# Designing an antibody against a Clostridioides cupin domain

The target is a cupin domain-containing protein from unclassified Clostridioides: MVEQIFKLSVPNNERIVKKVISHEDFSYLQIVLNKGDKLAKYLSNANTYITVVRGTLSICLGKQEIHQYNAGILLKIPINTKIDVKNLHDDVLELIVIKVPVS

The starting antibody Fv, numbered sequentially along each chain: VH: QVQLVQSEAEVKKPGSSVKVSCKASGGTFEDYFFSWVRQAPGQGLEWMGGILLLFDSTNYAQKFQGRVTITADKSTSTAYMELSSLRSEDTAVYYCARPRRGIRGSGGEDKDYWGQGTLVTVSS VL: DIQMTQSPSSLSASVGDRVTITCRASQSIRSDLNWYQQKPGKAPKLLIYAASKLESGVPSRFSGSGSGTDFTLTISSLQPEDFATYYCQQDFGDPYTFGQGTKVEIK

Predicted complex (target, then binder):
């Protein structure tokens, strides 16, 4: 087959952190956070694209105040940005995260 | 349940390097942020740096920038901290830790876990 | 770097006393503050995270409050096992700095 197929996990009340594609030229991740879950805070080392697939993303970028984004929103976050991601809501939060290294 | 087991105490000469290991068992290693913290005798806690495995994102305290290297080996579930150009003031207990991942209380895996500490003594 | 200043550096108190330890950040850290307890020869133990949330298995006599730059750890009724050194730590911005510590001695 000419296409290469990757499968995402089905959210099932468990935390999911899956590197769907891990490549030197970009990374594609599926992240599912239940109520009260978070990612460890980190400094972006690549251009980072976060798609909110479901739920509500609560996020602090750099020194900004917390902002909330509903499903259907795509964020572009530049390199060297401190990223703090949480699920502060009852509904499950599902994100697709793509990292594109600066060449 | 997560456990962090560190390598044994070491005695090093000034100018050399040390590499401390931290082997994790339990939990999902790929989702770990490993933090490294040291404590000189009779002194307070000092954060050195960490690695978020999910994004291969390392972060170092400015004081250690250029001397510290934090890595991880997924196949052995082991994080490493290497400190080079050792000085006598680097004599300390070195801890690895996995900070909690959530803001609400949860089951066993979402807790703060610490290794037992590794004494590194730098003397001539 | 964000400096964390604890007060007092040490204190002596009796069993049953209410003990208050303060921690001040050099800039706003919102509520990204942790409190640790450390006994001699042991790794630090997390007591409070997110300024006010109690870690699993920690006695309810421990409580935390504050936001922005000023934070407080309170032990409502000091017990013999609470003899230790206490550290605040911010995890708002790298490096994730600790306060200098507060040694609590029981009379």
């Amino acid at each position: 087959m000419v296409e290469q197929i990757f499968k995402l996990s089905v959210p099932n009340n468990e935390r999911i952190v899956k590197k769907v594609i891990s490549h030197e030229d970009f990374s594609y991740l599926q992240i599912v956070l239940n109520k009260g879950d978070k990612l460890a805070k980190y400094l972006s080392n690549a251009n980072t694209y976060i798609t909110v697939v479901r739920g509500t993303l609560s996020i602090c970028l750099g020194k900004q105040e917390i902002h909330q984004y509903n499903a259907g929103i795509l964020l572009k976050i530049p390199i060297n940005t401190k990223i703090d991601v949480k699920n502060l809501h009852d509904d499950v939060l599902e994100l697709i995260v793509i990292k594109v290294p600066v060449s | 349940q997560v456990q962090l087991v560190q390598s044994e105490a070491e005695v090093k000469k000034p100018g050399s390097s040390v590499k401390v290991s931290c082997k994790a068992s339990g939990g999902t290693f790929e989702d770990y942020f490993f933090s490294w913290v040291r404590q000189a005798p009779g002194q307070g806690l000092e954060w050195m740096g960490g690695i978020l495995l999910l994004f291969d994102s390392t972060n170092y305290a400015q004081k250690f920038q250029g001397r510290v290297t934090i890595t991880a080996d997924k196949s052995t579930s082991t994080a490493y901290m290497e400190l080079s150009s050792l000085r006598s003031e680097d004599t300390a207990v070195y801890y690895c830790a996995r900070p909690r991942r959530g803001i609400r209380g949860s089951g066993g895996e979402d807790k703060d876990y610490w290794g037992q500490g590794t004494l590194v003594t730098v003397s001539s | 770097d964000i400096q964390m200043t604890q007060s007092p550096s040490s204190l002596s108190a009796s069993v049953g006393d209410r003990v208050t330890i303060t921690c001040r950040a050099s800039q706003s850290i919102r509520s990204d503050l942790n409190w640790y307890q450390q006994k001699p020869g042991k790794a630090p133990k997390l007591l409070i995270y997110a300024a006010s949330k109690l870690e699993s298995g920690v006695p309810s006599r421990f409580s935390g409050s504050g936001s922005g730059t000023d934070f407080t750890l309170t032990i409502s009724s000091l017990q013999p096992e609470d003899f230790a050194t206490y550290y605040c730590q911010q995890d708002f911005g790298d490096p994730y700095t600790f306060g200098q510590g507060t040694k609590v001695e029981i009379k």

Every structure and effect described here is a computer prediction, and binding has not been measured.

## The light-chain CDR3 loop

Q: Light-chain Tyr96 grazes target Lys41 and Lys82. What does Tyr96Glu do?

A: Predicted affinity rises, and this mutant becomes the current lead. Glu96 makes no lasting contact, but light-chain Phe92 now rests against target Lys63, and light-chain Gly93 gains a backbone hydrogen bond to target Lys82. A negative charge may suit this lysine-rich surface even without a salt bridge.

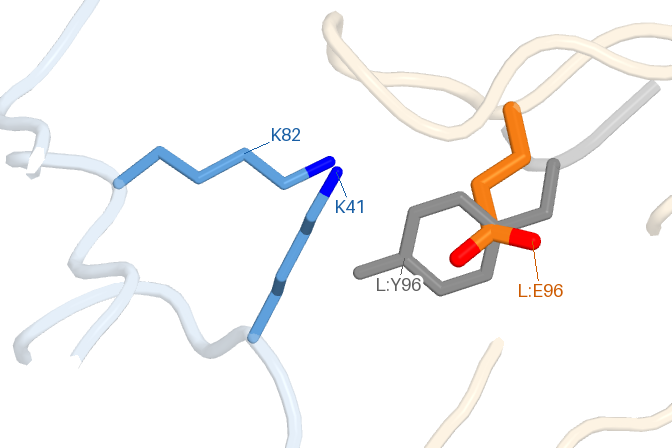
Light-chain Tyr96Glu near target Lys41 and Lys82, with the old side chain gray, the new one orange and target residues blue. Throughout, dashed lines are the polar contacts of just the one model drawn; the text follows the consensus of the predictions, so the two can differ.

Q: Light-chain Gly93 now has that backbone bond to target Lys82. How does Gly93Tyr fare?

A: The change is computed to be unfavorable. Tyr93 only brushes Lys82, and light-chain Phe92 leaves target Lys63, although light-chain Arg30 gains a salt bridge to target Glu65. In this version of the loop, glycine's flexibility may help the hydrogen bond form.

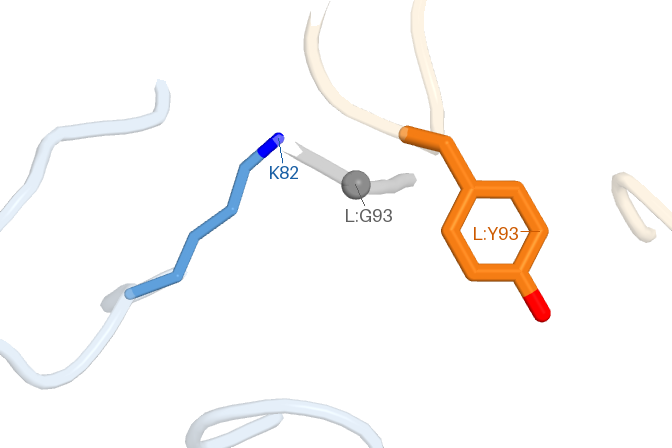
Light-chain Gly93Tyr beside target Lys82.

## Around target Tyr42 and Leu43

Q: Heavy-chain Ser57 touches target Tyr42 and hydrogen-bonds to the target's Leu43 backbone. Light-chain Asp32 forms a salt bridge with target Lys41, close to target Asp84. What follows from Ser57Leu with Asp32Asn?

A: Predicted affinity falls steeply, and the antibody cannot be placed reliably on the target. Leucine lacks serine's hydroxyl and asparagine lacks aspartate's charge, so either loss could be responsible.

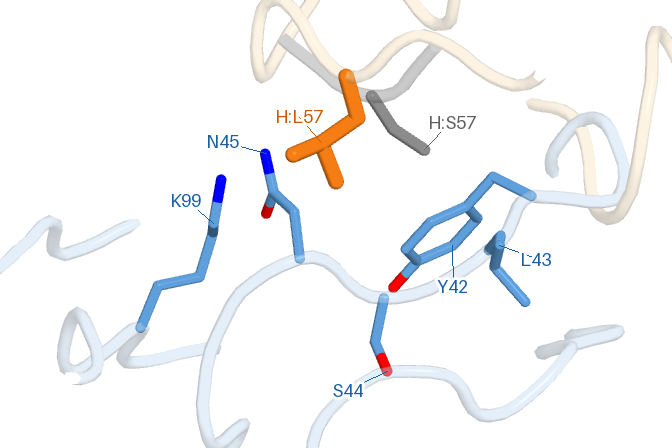
Heavy-chain Ser57Leu, overlaid on the earlier design's pose, with target Tyr42, Leu43, Ser44, Asn45 and Lys99.

Q: Heavy-chain Asn59 lightly touches target Leu43. What is the effect of Asn59Phe?

A: It is predicted to destabilize the complex severely. The modelled arrangement is too uncertain for contacts to explain why.

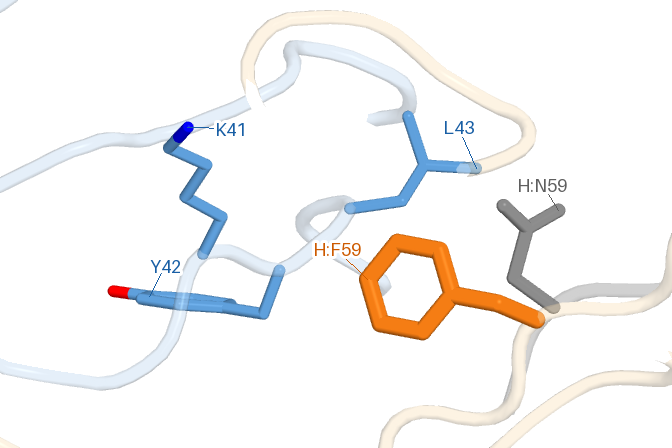
Heavy-chain Asn59Phe near target Lys41, Tyr42 and Leu43.

Q: Heavy-chain Leu52 lies against target Tyr42, while heavy-chain Ser106 has no consistent target contact. What about Leu52Met with Ser106Gly?

A: The pair is computed to be favorable and enters the current lead. Met52 reaches both target Ala40 and Tyr42, heavy-chain Phe33 also meets Tyr42, and heavy-chain Leu54 gains target Ile31. Flexible methionine may fit this hydrophobic patch better. Gly106 stays out of contact, but a contribution through loop shape cannot be excluded.

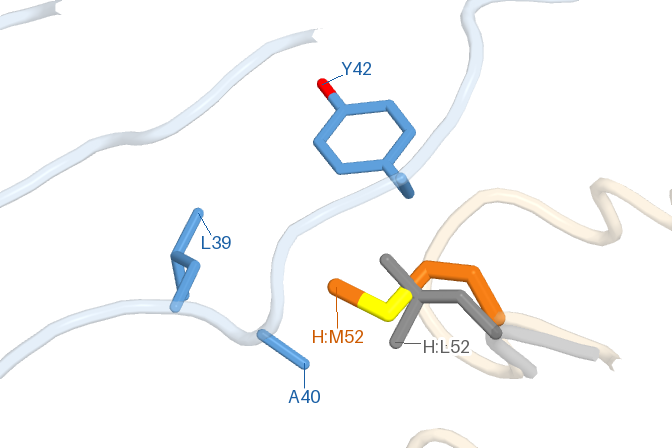
Heavy-chain Leu52Met with target Leu39, Ala40 and Tyr42.

Q: Light-chain Glu96 now just reaches target Lys82. What happens on reverting it with Glu96Tyr?

A: Predicted affinity falls. Tyr96 only skims target Lys41, while the heavy chain loses the new Phe33 and Leu54 contacts and the salt bridge from its Asp56 to target Lys19. In this setting, the acid again seems to help through overall charge.

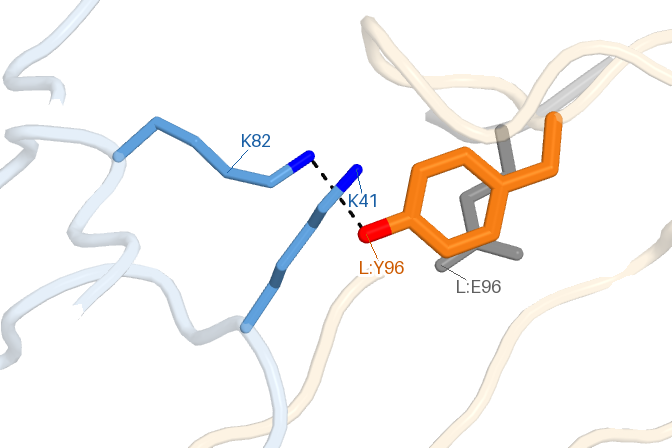
Light-chain Glu96Tyr near target Lys41 and Lys82.

Q: In the current lead, heavy-chain Asn59 sits against target Leu43. Does Asn59Asp make a difference?

A: Predicted affinity is essentially unchanged, and Asn59 is kept. Aspartate makes the same contact, which suggests that a side chain of similar shape serves with or without a negative charge.

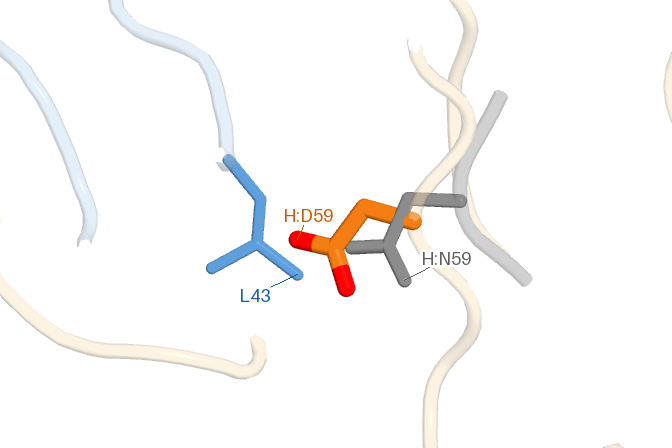
Heavy-chain Asn59Asp beside target Leu43.

## The basic patches and the hydrophobic strands

Q: In the heavy chain, Asp31 pairs with target Arg15 and touches target Val17, Leu53 has a backbone hydrogen bond to target Lys19, and Arg100 grazes target Lys38. Heavy-chain Arg101 lies against Arg15 and bonds backbone to backbone with Lys38. What do Asp31Tyr, Leu53Ala, Arg100Glu and Arg101Gln do together?

A: They are predicted to destabilize the complex. Tyr31 keeps only Val17, Ala53 and Glu100 scarcely reach their lysines, and Gln101 moves to target Ala40. Losing a salt bridge and two backbone bonds probably outweighs any relief from separating the arginines, though no single change can be blamed.

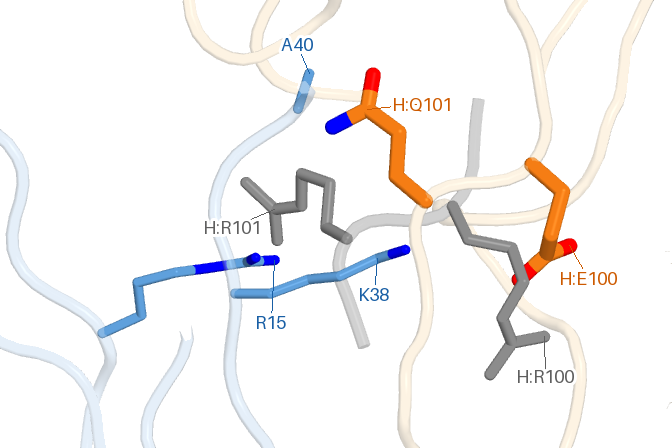
Heavy-chain Arg101Gln and Arg100Glu with target Arg15, Lys38 and Ala40.

Q: Light-chain Gly93 still hydrogen-bonds to target Lys82. What does Gly93Tyr do now that heavy-chain Met52 and Gly106 are present?

A: Predicted affinity falls sharply. Tyr93 trades the bond for contact with target Lys63, and light-chain Asp94 settles against Lys82. Heavy-chain Phe33 and Leu54 lose target Tyr42 and Ile31, respectively, suggesting that the disturbance spreads across the interface.

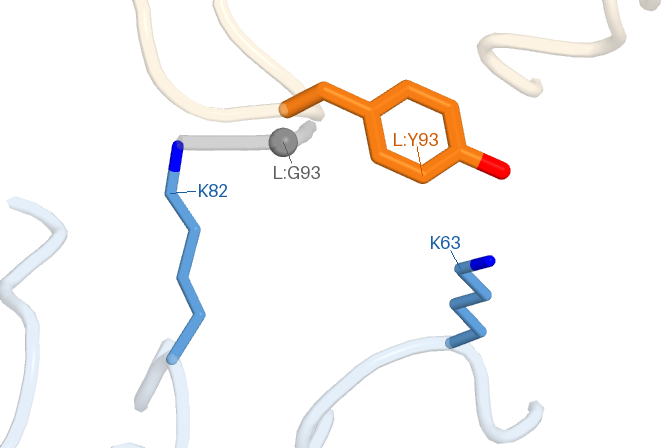
Light-chain Gly93Tyr with target Lys63 and Lys82.

Q: Heavy-chain Leu54 nestles among target Val17, Lys19, Leu29 and Ile31. How does Leu54Trp compare?

A: It is computed to be about neutral, so leucine stays. Trp54 gives up Lys19 and adds target Leu39 and Tyr42, while heavy-chain Phe55 moves from target Leu29 and Val97 to Ser44 and Thr48. The larger ring seems to gain contacts at its neighbor's expense.

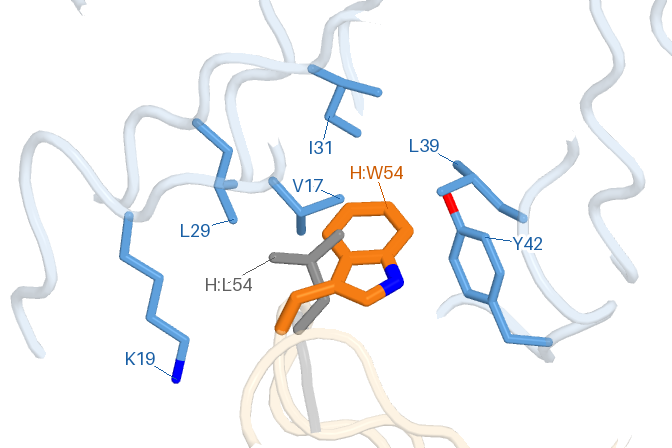
Heavy-chain Leu54Trp among target Val17, Lys19, Leu29, Ile31, Leu39 and Tyr42.

Q: Heavy-chain Arg101 touches the like-charged target Arg15 and bonds to the backbone of target Lys38. What does Arg101Gln do alone?

A: The mutant is computed to be unfavorable. Gln101 loses both interactions and only brushes Lys38. Arginine's packing and the backbone position it supports are apparently worth more than the repulsion costs.

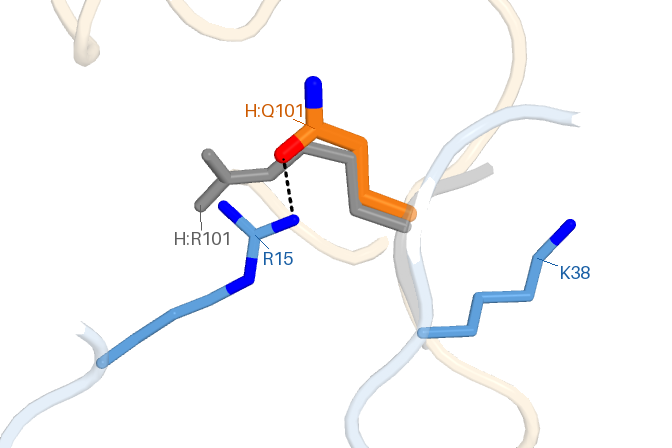
Heavy-chain Arg101Gln near target Arg15 and Lys38.

Q: Heavy-chain Ser57 bonds to the backbone of target Leu43 and touches target Asn45, and heavy-chain Arg100 grazes target Lys38. Light-chain Gln27 skims target Lys63, where light-chain Phe92 rests. What results from Ser57Ala, Arg100Thr, Gln27Lys and Phe92His?

A: The set is predicted to destabilize the complex greatly, and the antibody shifts on the target. Ala57 touches target Tyr42 without the hydrogen bond, Thr100 and Lys27 find no regular partner, and His92 makes a backbone bond to target Lys41. Target Arg15 swaps heavy-chain Asp31 for heavy-chain Asp110. The missing serine hydroxyl is one plausible cause among several.

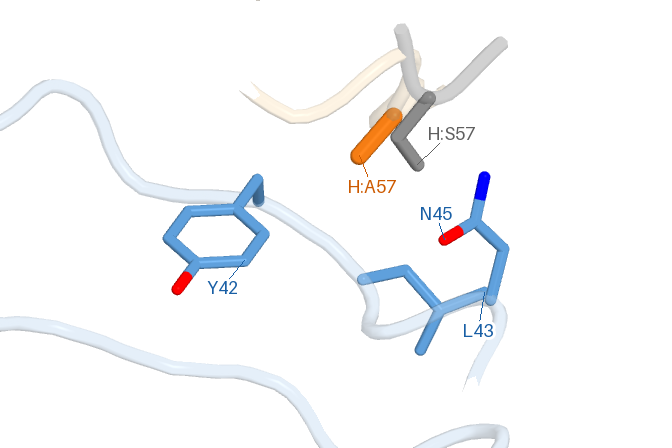
Heavy-chain Ser57Ala with target Tyr42, Leu43 and Asn45.

## The heavy-chain CDR1 loop

Q: Heavy-chain Asp31 has a salt bridge to target Arg15 and a contact with target Val17. What does Asp31Ser do?

A: Predicted affinity falls a long way. Ser31 still touches Val17 but cannot pair with Arg15, which points to the charge as the important feature.

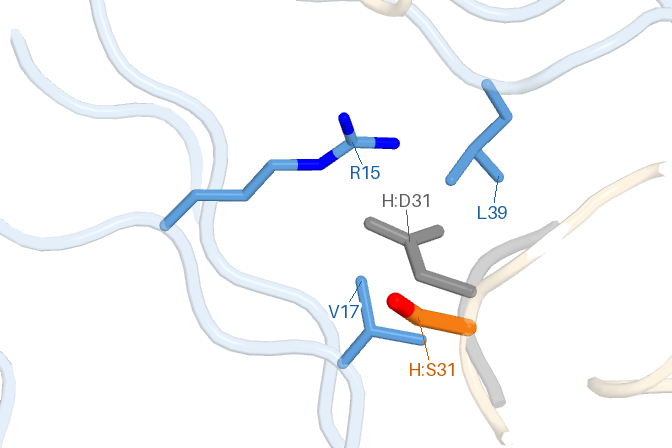
Heavy-chain Asp31Ser with target Arg15, Val17 and Leu39.

Q: With the same target neighbors, how does the hydrophobic change Asp31Val fare?

A: It too is computed to be strongly unfavorable. Val31 holds neither contact, and a new salt bridge between light-chain Asp94 and target Lys82 does not compensate. Neither a small polar group nor a nonpolar one appears to replace the acid.

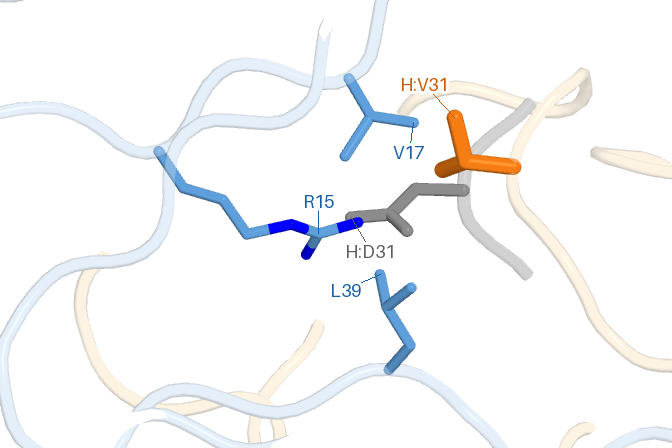
Heavy-chain Asp31Val with target Arg15, Val17 and Leu39.

## Around target Lys19, Lys63 and Lys82

Q: Heavy-chain Asn59 touches target Leu43, and light-chain Phe92 touches target Lys63. What do Asn59Trp and Phe92Trp do?

A: Predicted affinity falls. Trp59 spreads across target Lys41, Tyr42, Leu43 and Lys82. Trp92 gains a backbone bond to Lys82, but light-chain Asp91 and Gly93 lose theirs. The added surface may not repay the disrupted hydrogen bonds, and either tryptophan could be the cause.

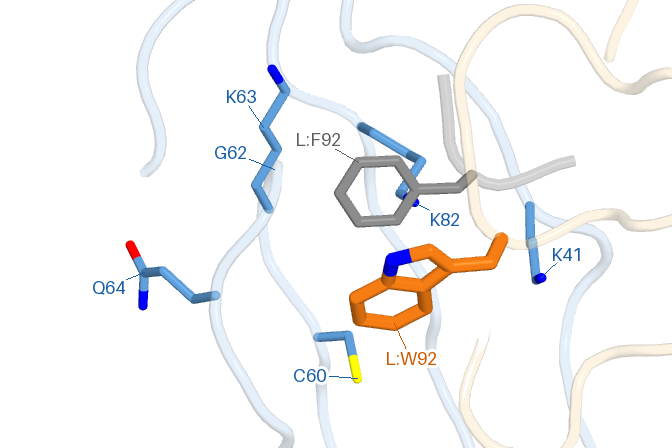
Light-chain Phe92Trp with target Lys41, Cys60, Gly62, Lys63, Gln64 and Lys82.

Q: Heavy-chain Asp56 has a salt bridge to target Lys19 and a backbone bond to target Asn45. Light-chain Gln27 just reaches target Lys63. What about Asp56Tyr with Gln27Glu?

A: The combination is computed to be unfavorable. Tyr56 keeps the backbone bond but loses the salt bridge, while Glu27 forms one with Lys63. The new ion pair may be worth less than the old, although heavy-chain packing against target Tyr42 and Ile31 also diminishes.

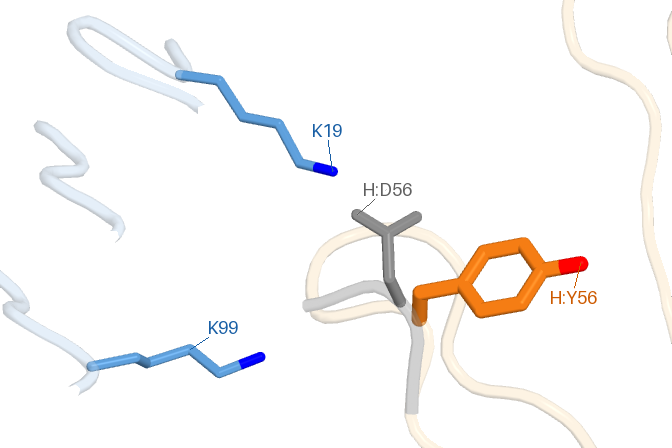
Heavy-chain Asp56Tyr near target Lys19 and Lys99.

Q: Heavy-chain Asp56 engages target Lys19 and Asn45, and heavy-chain Arg101 engages target Arg15 and Lys38. What follows from Asp56Gly with Arg101Gln?

A: Predicted affinity falls heavily. Gly56 only grazes Asn45, Gln101 skims target Lys38 through Ala40, and heavy-chain Phe33 loses target Ala40 and Tyr42. The drop exceeds that of Arg101Gln alone, suggesting that Asp56 contributes in its own right.

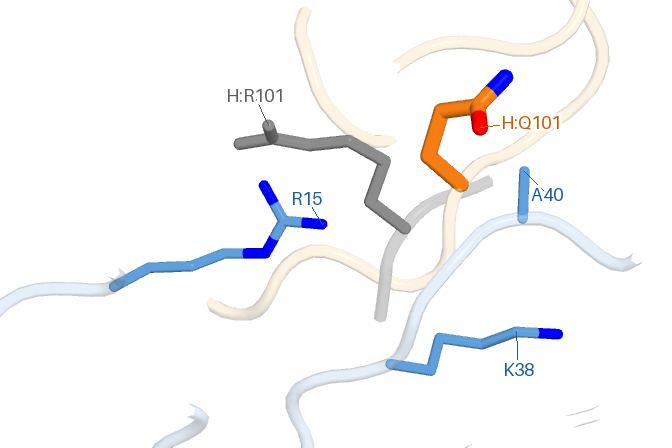
Heavy-chain Arg101Gln with target Arg15, Lys38 and Ala40.

Q: Heavy-chain Phe34 has no persistent target contact. In the light chain, Gly93 bonds to target Lys82, Asp94 brushes target Leu43, and Glu96 brushes Lys82. What do Phe34Ile, Gly93Tyr, Asp94Phe and Glu96Tyr do together?

A: They are predicted to stabilize the complex, and the mutant becomes the current lead. Tyr93 covers target Gly62, Lys63 and Lys82, Phe94 lies against target Lys41 and Tyr42, and Tyr96 lightly touches Lys41. Gly93Tyr and Glu96Tyr are each unfavorable alone, so context matters. Phe94 may seat the loop so that its rings meet the lysines' hydrocarbon stems, but no mutant separates this from an indirect effect of Ile34.

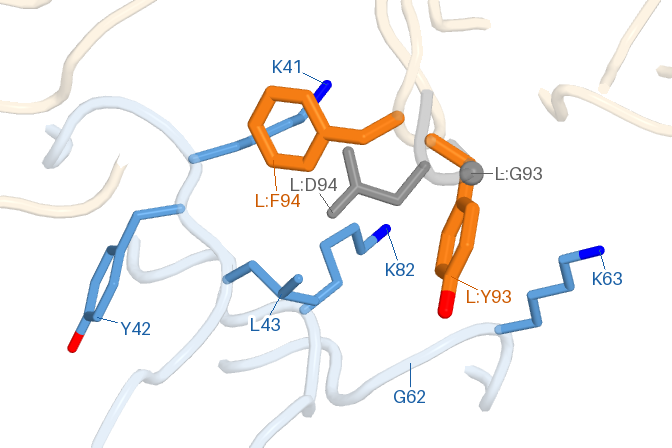
Light-chain Gly93Tyr and Asp94Phe with target Lys41, Tyr42, Leu43, Gly62, Lys63 and Lys82.

## The whole interface

This mutant is the best design overall, with predicted affinity far above the start: VH: QVQLVQSEAEVKKPGSSVKVSCKASGGTFEDYFISWVRQAPGQGLEWMGGIMLLFDSTNYAQKFQGRVTITADKSTSTAYMELSSLRSEDTAVYYCARPRRGIRGGGGEDKDYWGQGTLVTVSS VL: DIQMTQSPSSLSASVGDRVTITCRASQSIRSDLNWYQQKPGKAPKLLIYAASKLESGVPSRFSGSGSGTDFTLTISSLQPEDFATYYCQQDFYFPYTFGQGTKVEIK

It carries heavy-chain Phe34Ile, Leu52Met and Ser106Gly, plus light-chain Gly93Tyr and Asp94Phe, with light-chain position 96 back at tyrosine. Its interface is modelled with confidence.

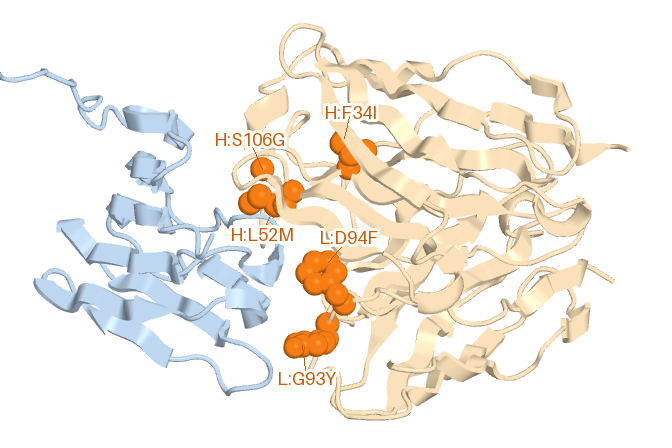
The whole final complex, with the target pale blue, the binder pale orange and side chains that differ from the start as orange spheres.

The predictions favor a hydrophobic center flanked by acids. Heavy-chain Phe33 and Met52 cover target Ala40 and Tyr42, while heavy-chain Leu54 and Phe55 cover target Val17, Leu29 and Val97. The clearest preference is for aspartate at heavy-chain 31, facing target Arg15. Combined changes also support heavy-chain Asp56 facing target Lys19 and, less directly, the small hydroxyl side chain of heavy-chain Ser57 and light-chain Asp32 facing target Lys41. Heavy-chain Arg101 is preferred to glutamine despite its positive neighbor.

Aromatics at light-chain 93 and 94 are favored within the combination tested; without it, glycine at 93 and glutamate at 96 each do better than tyrosine. The predictions argue against removing the heavy-chain salt bridges, disturbing backbone hydrogen bonds or placing a large ring at heavy-chain 59, and they give no reward for tryptophan at heavy-chain 54.